# Substitutions in a minibinder against Endonuclease III

The target is Endonuclease III from an unclassified Lentisphaerota organism, possibly just one domain of it.

Target sequence: MTEALSKRLAKIYEELFKLYGRVECPLHHETPFQLLVATIISAQCTDLRVNKITAGLFKKYPDVQSMATSEPEDIETYIRSAGLFRAKARNLVNAARKIQNDFNGEVPQKMSELTSLPGIGRKTANVILGNAFDIPGFPVDTHVLRLSGRLGISTSRNPVHVEKTVTAAIAPQYWVNLSHLLIQHGRKVCKAGKPACQECPLRTICDYYRNRDRQC

Starting minibinder: DFDYLGIELSDELVNRGGGEWLEVDMTVRPDEDEVEYGRAQFQFDADGDLVAIRDADQFNFIRDFLPDEEEMDRFSRWLSREIVRRYREYKRRQ

Structure prediction before any mutation:
């Protein structure tokens, strides 16, 4: 069971890596705190807009201390072009204050500690761990869920179950990039609603594509 | 509003860590057999103001269904109002 899945995941990784390579974190940051900030802002916001916002924001508020001593209203003036900006501003200040007060001004590196911060859930914590700390994680969103189902990796719609299934079957050093590859492929080729299967290199191993061929 | 996308929101108010959290599921159906899904949590303070947003990037997939940043901005404002409205409805019933 797990050996067969391991072989499928290795092939999926290989084929998607040929297309996309190592997918870099799209959110500009110089520190783990800056990545945390960018990730909170990224909710309901494109990566391009986030990067434009944080360019100015990080000049004024580059670190935990500077943001922890600010007020939400000050942060709002820098992030107003982001969706949900009033809530995000409060979120950022409160997260910075908690890091300053409870973690000695350093972004924590444990899942339970990260998810204790305002605005940081499991997916976001995995993003921070993988991209700022090189601690392997497998972030799961709707793209990963869709592709895992279509490819025959997992029929579960529970992100935690899919995370556990994948991480049990492939070595940790591949987790972060596999998640990025699946998300990238899900947005560009294996789209919601109408997948571009004729452009997909995974056709020969894809349960979704093979089942459609049998009906044709 | 965004009815033309077939967006469904469902919510549950929970108390967690000394705060009130609105847990929200967003579902979009690109066709009859397919579901795009995200779950996020929204924390409210004692004054009823939204003060934290957890996992709301799970809703970012919606941009794949919107034509441009202007519509994304309009969606974000609509979502903010809808979250607050749903929370206040819970409080009104108490």

All structures and binding effects here are predictions rather than measurements, and they may be mistaken.

## Isoleucine 53 to valine

The binder's Ile53, on strand 4, rests against the target's Leu84 and Lys88, and its backbone hydrogen-bonds to Asn91. What happens on changing isoleucine 53 to valine?

Result: The mutant is far less likely to bind than the starting design, by the model. The backbone bond survives, but the side-chain packing disappears, probably because valine is too short to reach. The start remains the running best.

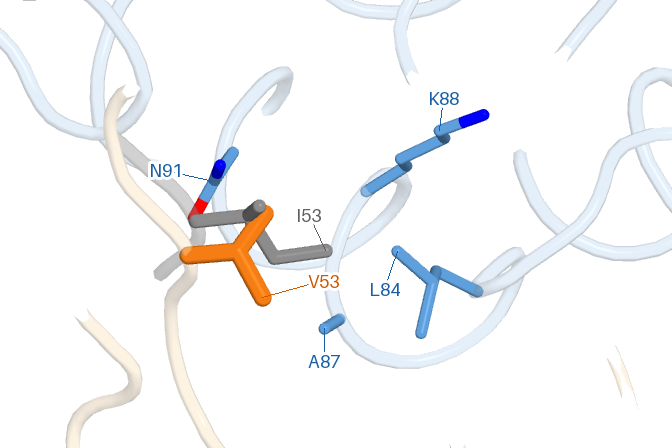
Isoleucine 53 to valine near Leu84, Lys88 and Asn91, with the old side chain gray, the new one orange and target residues blue. Here and below, any dashes link polar atoms that lie close in one sampled model; the description keeps to bonds found in a majority of the models.

## Isoleucine 53 to phenylalanine

How does changing isoleucine 53 to phenylalanine, a larger side chain, suit the same target patch at Leu84 and Lys88?

Result: Predicted binding becomes much less likely. The ring meets the target's Ala43, Ala87 and Lys88 but misses Leu84, and the binder's Pro30 and Glu36 lose contacts elsewhere. Taken with valine, this suggests that the patch selects for shape as well as hydrophobicity.

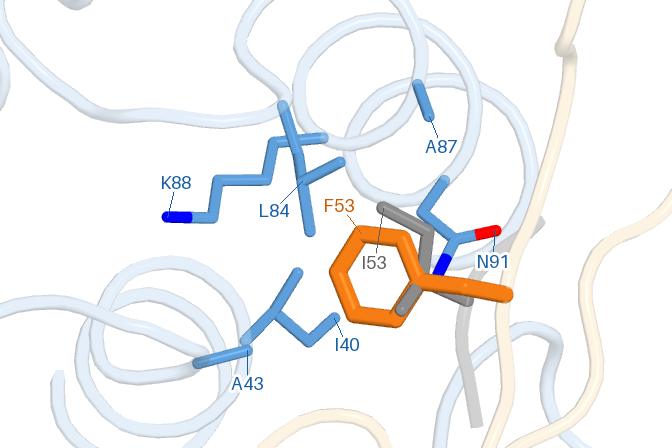
Isoleucine 53 to phenylalanine among the target's Ala43, Leu84, Ala87 and Lys88.

## Alanine 56 to aspartate

The binder's Ala56, in helix 1, only grazes the target's Ala43 and Gln44. What does changing alanine 56 to aspartate do?

Result: By the model, this mutant is far less likely to bind, and it has no reliable placement on the target. There may be too little room here for anything larger than a methyl group.

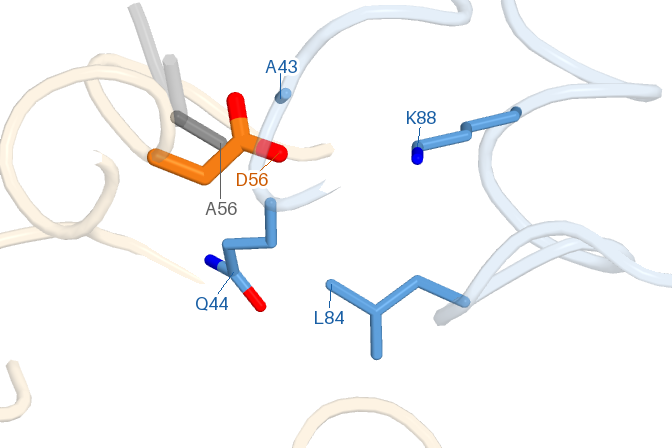
Alanine 56 to aspartate beside the target's Ala43 and Gln44.

## Glutamate 34 to glutamine

From a binder loop, Glu34 forms a salt bridge with the target's Arg150 and a hydrogen bond to the Gly193 backbone. What follows from changing glutamate 34 to glutamine?

Result: The modelled chance of binding falls sharply. Glutamine hydrogen-bonds to Arg150 and lies against Ala192 and Gly193, while the binder's Pro30 loses both of those residues. A neutral amide seems a poor replacement for the charge pair.

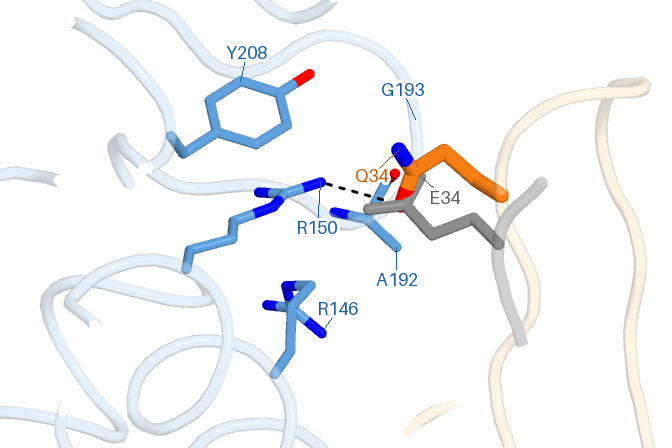
Glutamate 34 to glutamine with the target's Arg150, Ala192 and Gly193.

## Glutamate 36 to leucine

On binder strand 3, Glu36 hydrogen-bonds to the target's Thr142, pairs with Arg146, and packs against Arg146 and Ala192. How does glutamate 36 to leucine fare?

Result: The mutant is much less likely to bind, by the model, which cannot settle on a bound arrangement. Leucine offers carbon for packing but can make neither polar interaction, the likely cause.

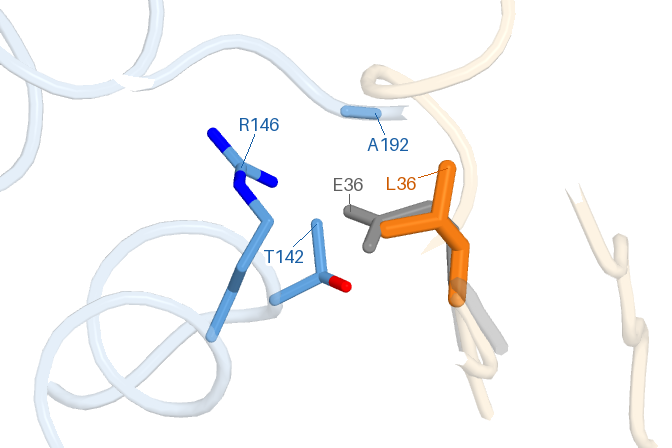
Glutamate 36 to leucine near the target's Thr142, Arg146 and Ala192.

## Arginine 54 to glycine

The binder's Arg54, on strand 4, lies along the target's Gly119, Ile120 and Gly121 and hydrogen-bonds to the Thr115 backbone. What is the effect of arginine 54 to glycine?

Result: Binding is predicted to be far less likely, and the complex becomes uncertain. Glycine leaves nothing to cover this target loop, and its flexibility may also loosen the binder's strand.

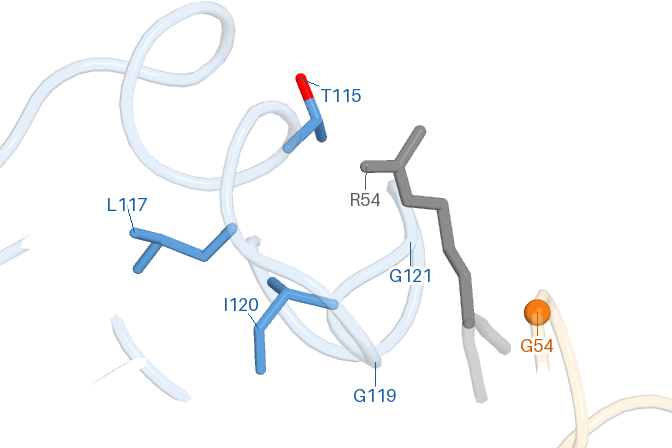
Arginine 54 to glycine by the target's Thr115, Gly119, Ile120 and Gly121.

## Isoleucine 62 to arginine

Ile62, in the binder's helix 1, makes only faint contact with the target's Gln44. What comes of changing isoleucine 62 to arginine?

Result: The model rates the mutant far less likely to bind and finds no convincing way to dock it. So slight a contact does not explain this. The isoleucine may support the binder's own hydrophobic core.

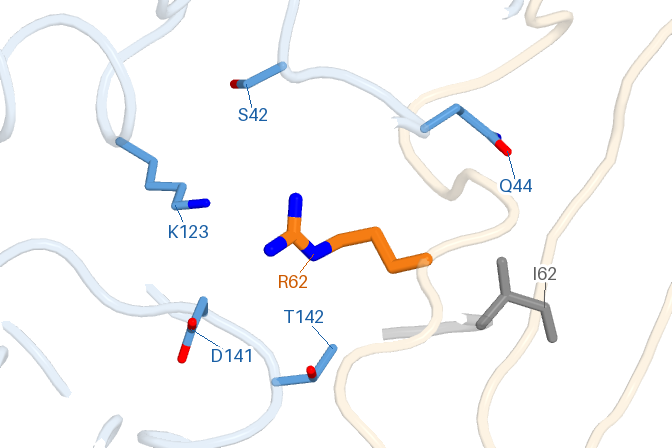
Isoleucine 62 to arginine near the target's Gln44, Lys123 and Asp141.

## Alanine 56 to tyrosine

Where the binder's Ala56 brushes the target's Ala43 and Gln44, how does alanine 56 to tyrosine perform?

Result: This mutant is also much less likely to bind, by the model, and its position is unresolved. Aspartate and tyrosine differ greatly in chemistry but are both larger than alanine, which points to crowding.

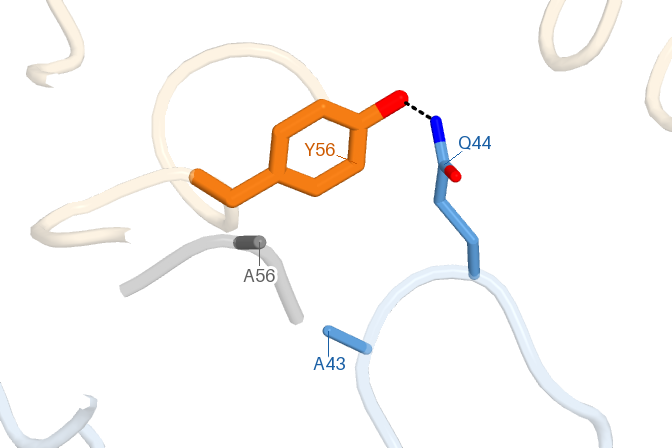
Alanine 56 to tyrosine beside the target's Ala43 and Gln44.

## Leucine 79 to aspartate

Leu79, in the binder's helix 2, sits against the target's Gln44. What happens with leucine 79 to aspartate?

Result: The predicted likelihood of binding drops steeply, and no trustworthy complex emerges. The binder's Met72, Phe75 and Leu79 form a nonpolar surface around Gln44, and a short, charged side chain probably disrupts it.

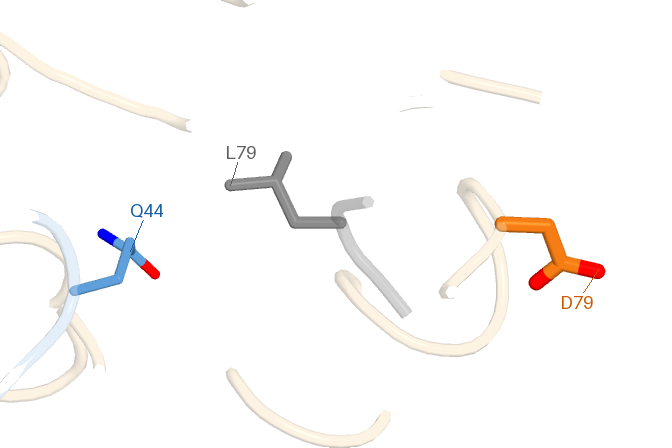
Leucine 79 to aspartate near the target's Gln44, with the mutant overlaid on the earlier design's pose.

## Glutamate 69 to lysine

Also in binder helix 2, Glu69 hydrogen-bonds to the target's Thr46 and forms a salt bridge with Arg49. What does glutamate 69 to lysine do?

Result: By the model, the mutant is far less likely to bind, with no dependable binding mode. Reversing the charge presumably turns attraction to Arg49 into repulsion.

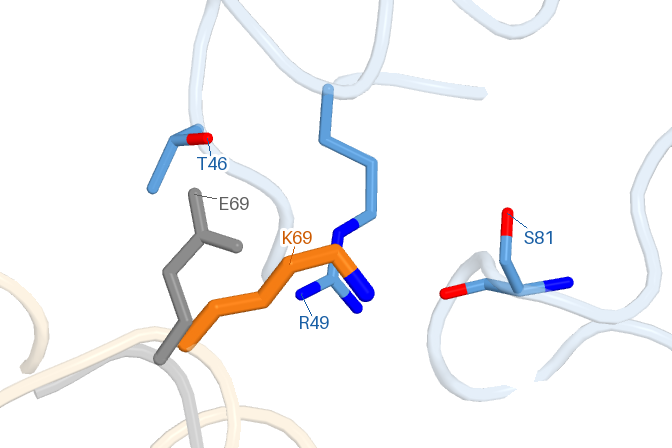
Glutamate 69 to lysine near the target's Thr46 and Arg49, with the mutant overlaid on the earlier design's pose.

## Asparagine 60 to serine

The binder's Asn60, in helix 1, hydrogen-bonds to the backbone of the target's Ser42 and Gln44 and packs against Ala43. How does asparagine 60 to serine compare?

Result: Binding is much less likely, by the model, and the binder cannot be placed with confidence. Asparagine's amide can both donate and accept hydrogen bonds across a span that serine's short hydroxyl probably cannot cover.

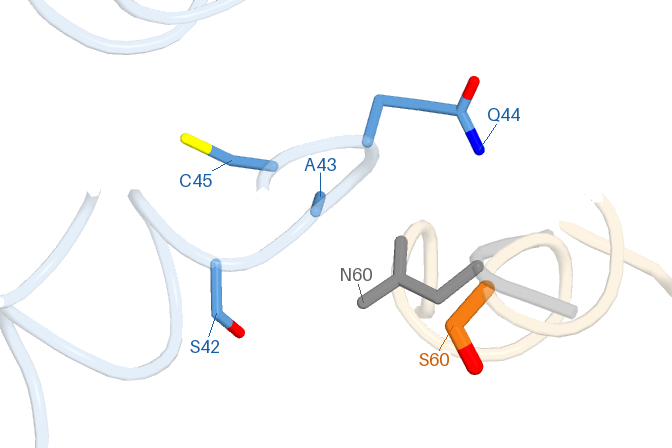
Asparagine 60 to serine near the target's Ser42, Ala43 and Gln44, with the mutant overlaid on the earlier design's pose.

## Leucine 50 to valine

Leu50, in a binder loop, leans on the target's Ala87. What is the outcome of leucine 50 to valine?

Result: The mutant is predicted to be far less likely to bind. Valine only skims the target's Arg86 and Ala87. The binder's Arg63 gains a salt bridge to the target's Asp47, but binder residues Glu36 and Tyr37 lose their hydrogen bonds to Thr142. The shorter side chain may let the whole binder shift.

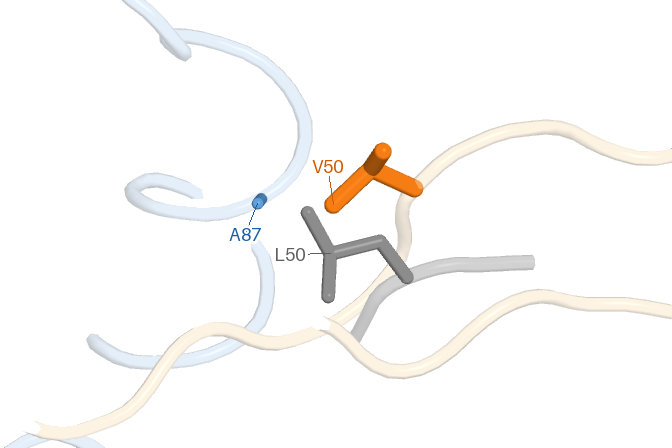
Leucine 50 to valine beside the target's Ala87.

## Glutamate 36 to tryptophan

The binder's Glu36 engages the target's Thr142, Arg146 and Ala192. What does changing glutamate 36 to tryptophan bring?

Result: The computed chance of binding is far lower, and the docking is unreliable. Tryptophan can stack against arginine but, like leucine, lacks the carboxylate that this site appears to need. The starting design is still the running best.

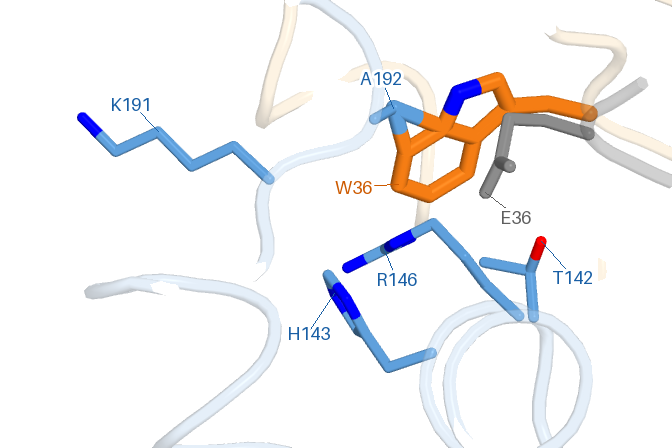
Glutamate 36 to tryptophan near the target's Thr142, Arg146 and Ala192.

## Alanine 52 to serine

Ala52, on binder strand 4, is just within reach of the target's Asn91 and Pro118. How does alanine 52 to serine fare?

Result: The mutant is more likely to bind, by the model, and becomes the running best. Ser52 hydrogen-bonds to Asn91, although the binder's Arg54 loses contact with the target's Gly119. The hydroxyl probably helps by supplying a polar partner with little added bulk.

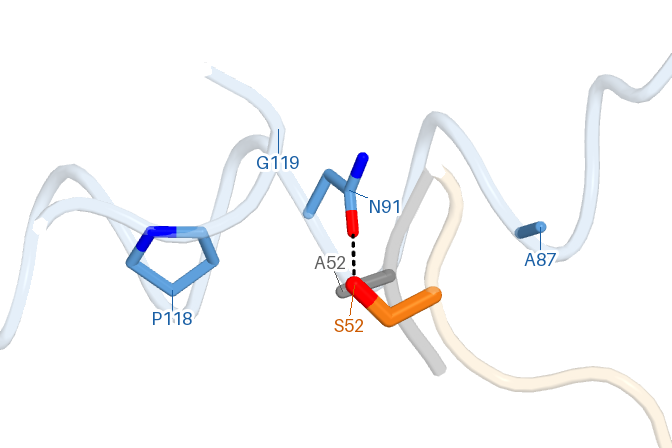
Alanine 52 to serine with the target's Asn91 and Pro118.

## Arginine 63 to isoleucine

In the running best, the binder's Arg63, in helix 1, sits close to the target's Arg187, another positive charge. What happens on changing arginine 63 to isoleucine?

Result: By the model, binding becomes more likely, so Ile63 joins Ser52 in the running best. The isoleucine packs against the target's Thr46, as the binder's Glu69 now does too. Relief of repulsion and the new packing may both contribute, and this mutant cannot separate them.

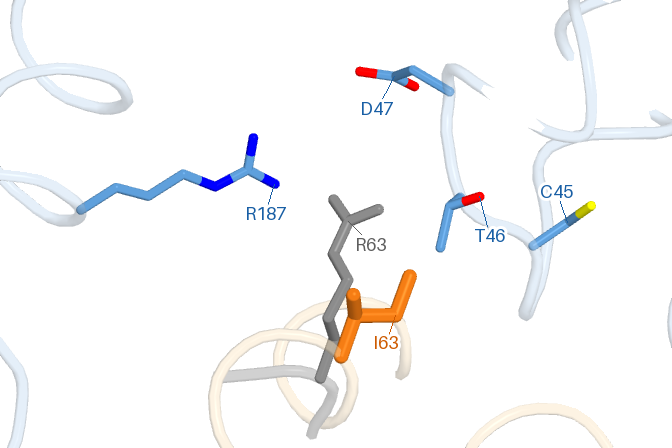
Arginine 63 to isoleucine near the target's Thr46 and Arg187.

## Aspartate 31 to alanine

Asp31, in a binder loop, has only glancing contact with the target's Gly193. What is the effect of aspartate 31 to alanine?

Result: The mutant is about as likely to bind as the running best, by the model, and is not carried forward. Alanine makes no consistent target contact, suggesting that this position contributes little.

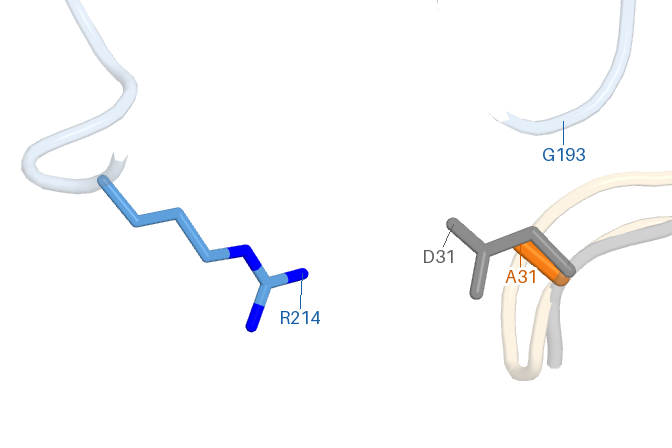
Aspartate 31 to alanine near the target's Gly193 and Arg214.

## Aspartate 64 to leucine

The binder's Asp64, in helix 1, hydrogen-bonds to the target's His143 and forms a salt bridge with Arg187. How does aspartate 64 to leucine perform?

Result: The model makes this mutant far less likely to bind, so Asp64 stays. Leucine touches His143 but forms neither polar interaction, and the binder's Asp57 loses its hydrogen bond to the target's Thr124. Nonpolar contact apparently cannot replace a counter-charge for Arg187.

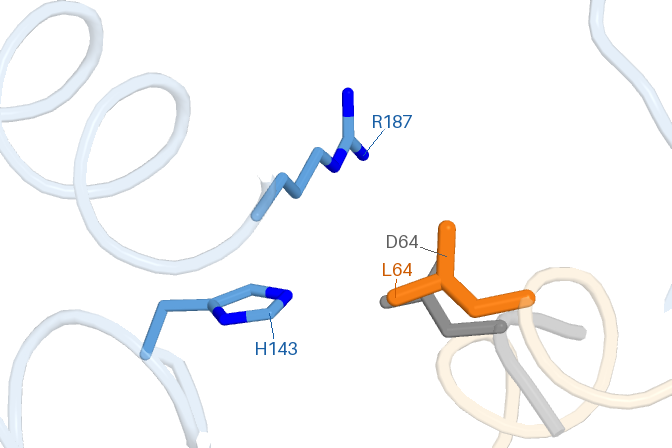
Aspartate 64 to leucine with the target's His143 and Arg187.

## Proline 30 to glutamate

Pro30, in a binder loop, rests on the target's Ala192 and Gly193. What follows from proline 30 to glutamate?

Result: The predicted likelihood of binding is essentially unchanged, and the running best keeps its proline. Glutamate merely grazes the target's Gly193 and Lys194. Elsewhere, the binder's Tyr37 and Ile63 gain packing while its Glu36 and Asp64 lose contacts, changes that may offset one another.

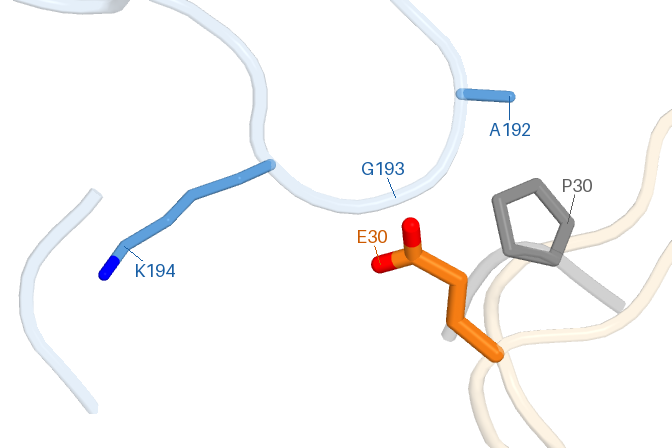
Proline 30 to glutamate near the target's Ala192, Gly193 and Lys194.

## The overall best design

The best design carries alanine 52 to serine and arginine 63 to isoleucine. By the model, it is far more likely to bind than the start, and its interface is predicted with confidence.

Final sequence: DFDYLGIELSDELVNRGGGEWLEVDMTVRPDEDEVEYGRAQFQFDADGDLVSIRDADQFNFIIDFLPDEEEMDRFSRWLSREIVRRYREYKRRQ

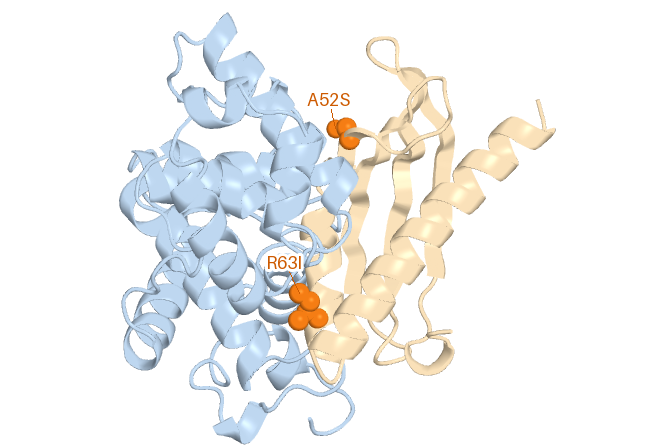
The whole final complex, with the target pale blue, the binder pale orange and the side chains that differ from the start as orange spheres.

## What does this target want from a binder?

The predictions favor acidic side chains facing the target's arginines: binder Glu34 at Arg150, Glu36 at Arg146, Asp64 at Arg187 and Glu69 at Arg49. Binder Asp57 and Asp73 pair similarly with the target's Lys123 and Arg49, though neither is tested.

They also favor a close fit around the target's Ser42 to Thr46. On the binder, that means an amide at 60 for backbone hydrogen bonds, a small alanine at 56, and hydrophobic residues at 62, 63 and 79. Along the target's Leu84 to Asn91, the preferred binder residues are leucine at 50, a small hydrogen-bonding serine at 52 and isoleucine at 53. Arginine at binder position 54 is favored over glycine beside the target's Gly121, while positions 30 and 31 tolerate the substitutions tried.

By the model, the things to avoid are removing the paired acids, placing positive charge near the target's Arg49 or Arg187, enlarging binder position 56, shortening 50, 54 or 60, resizing 53, and putting charge at 62 or 79.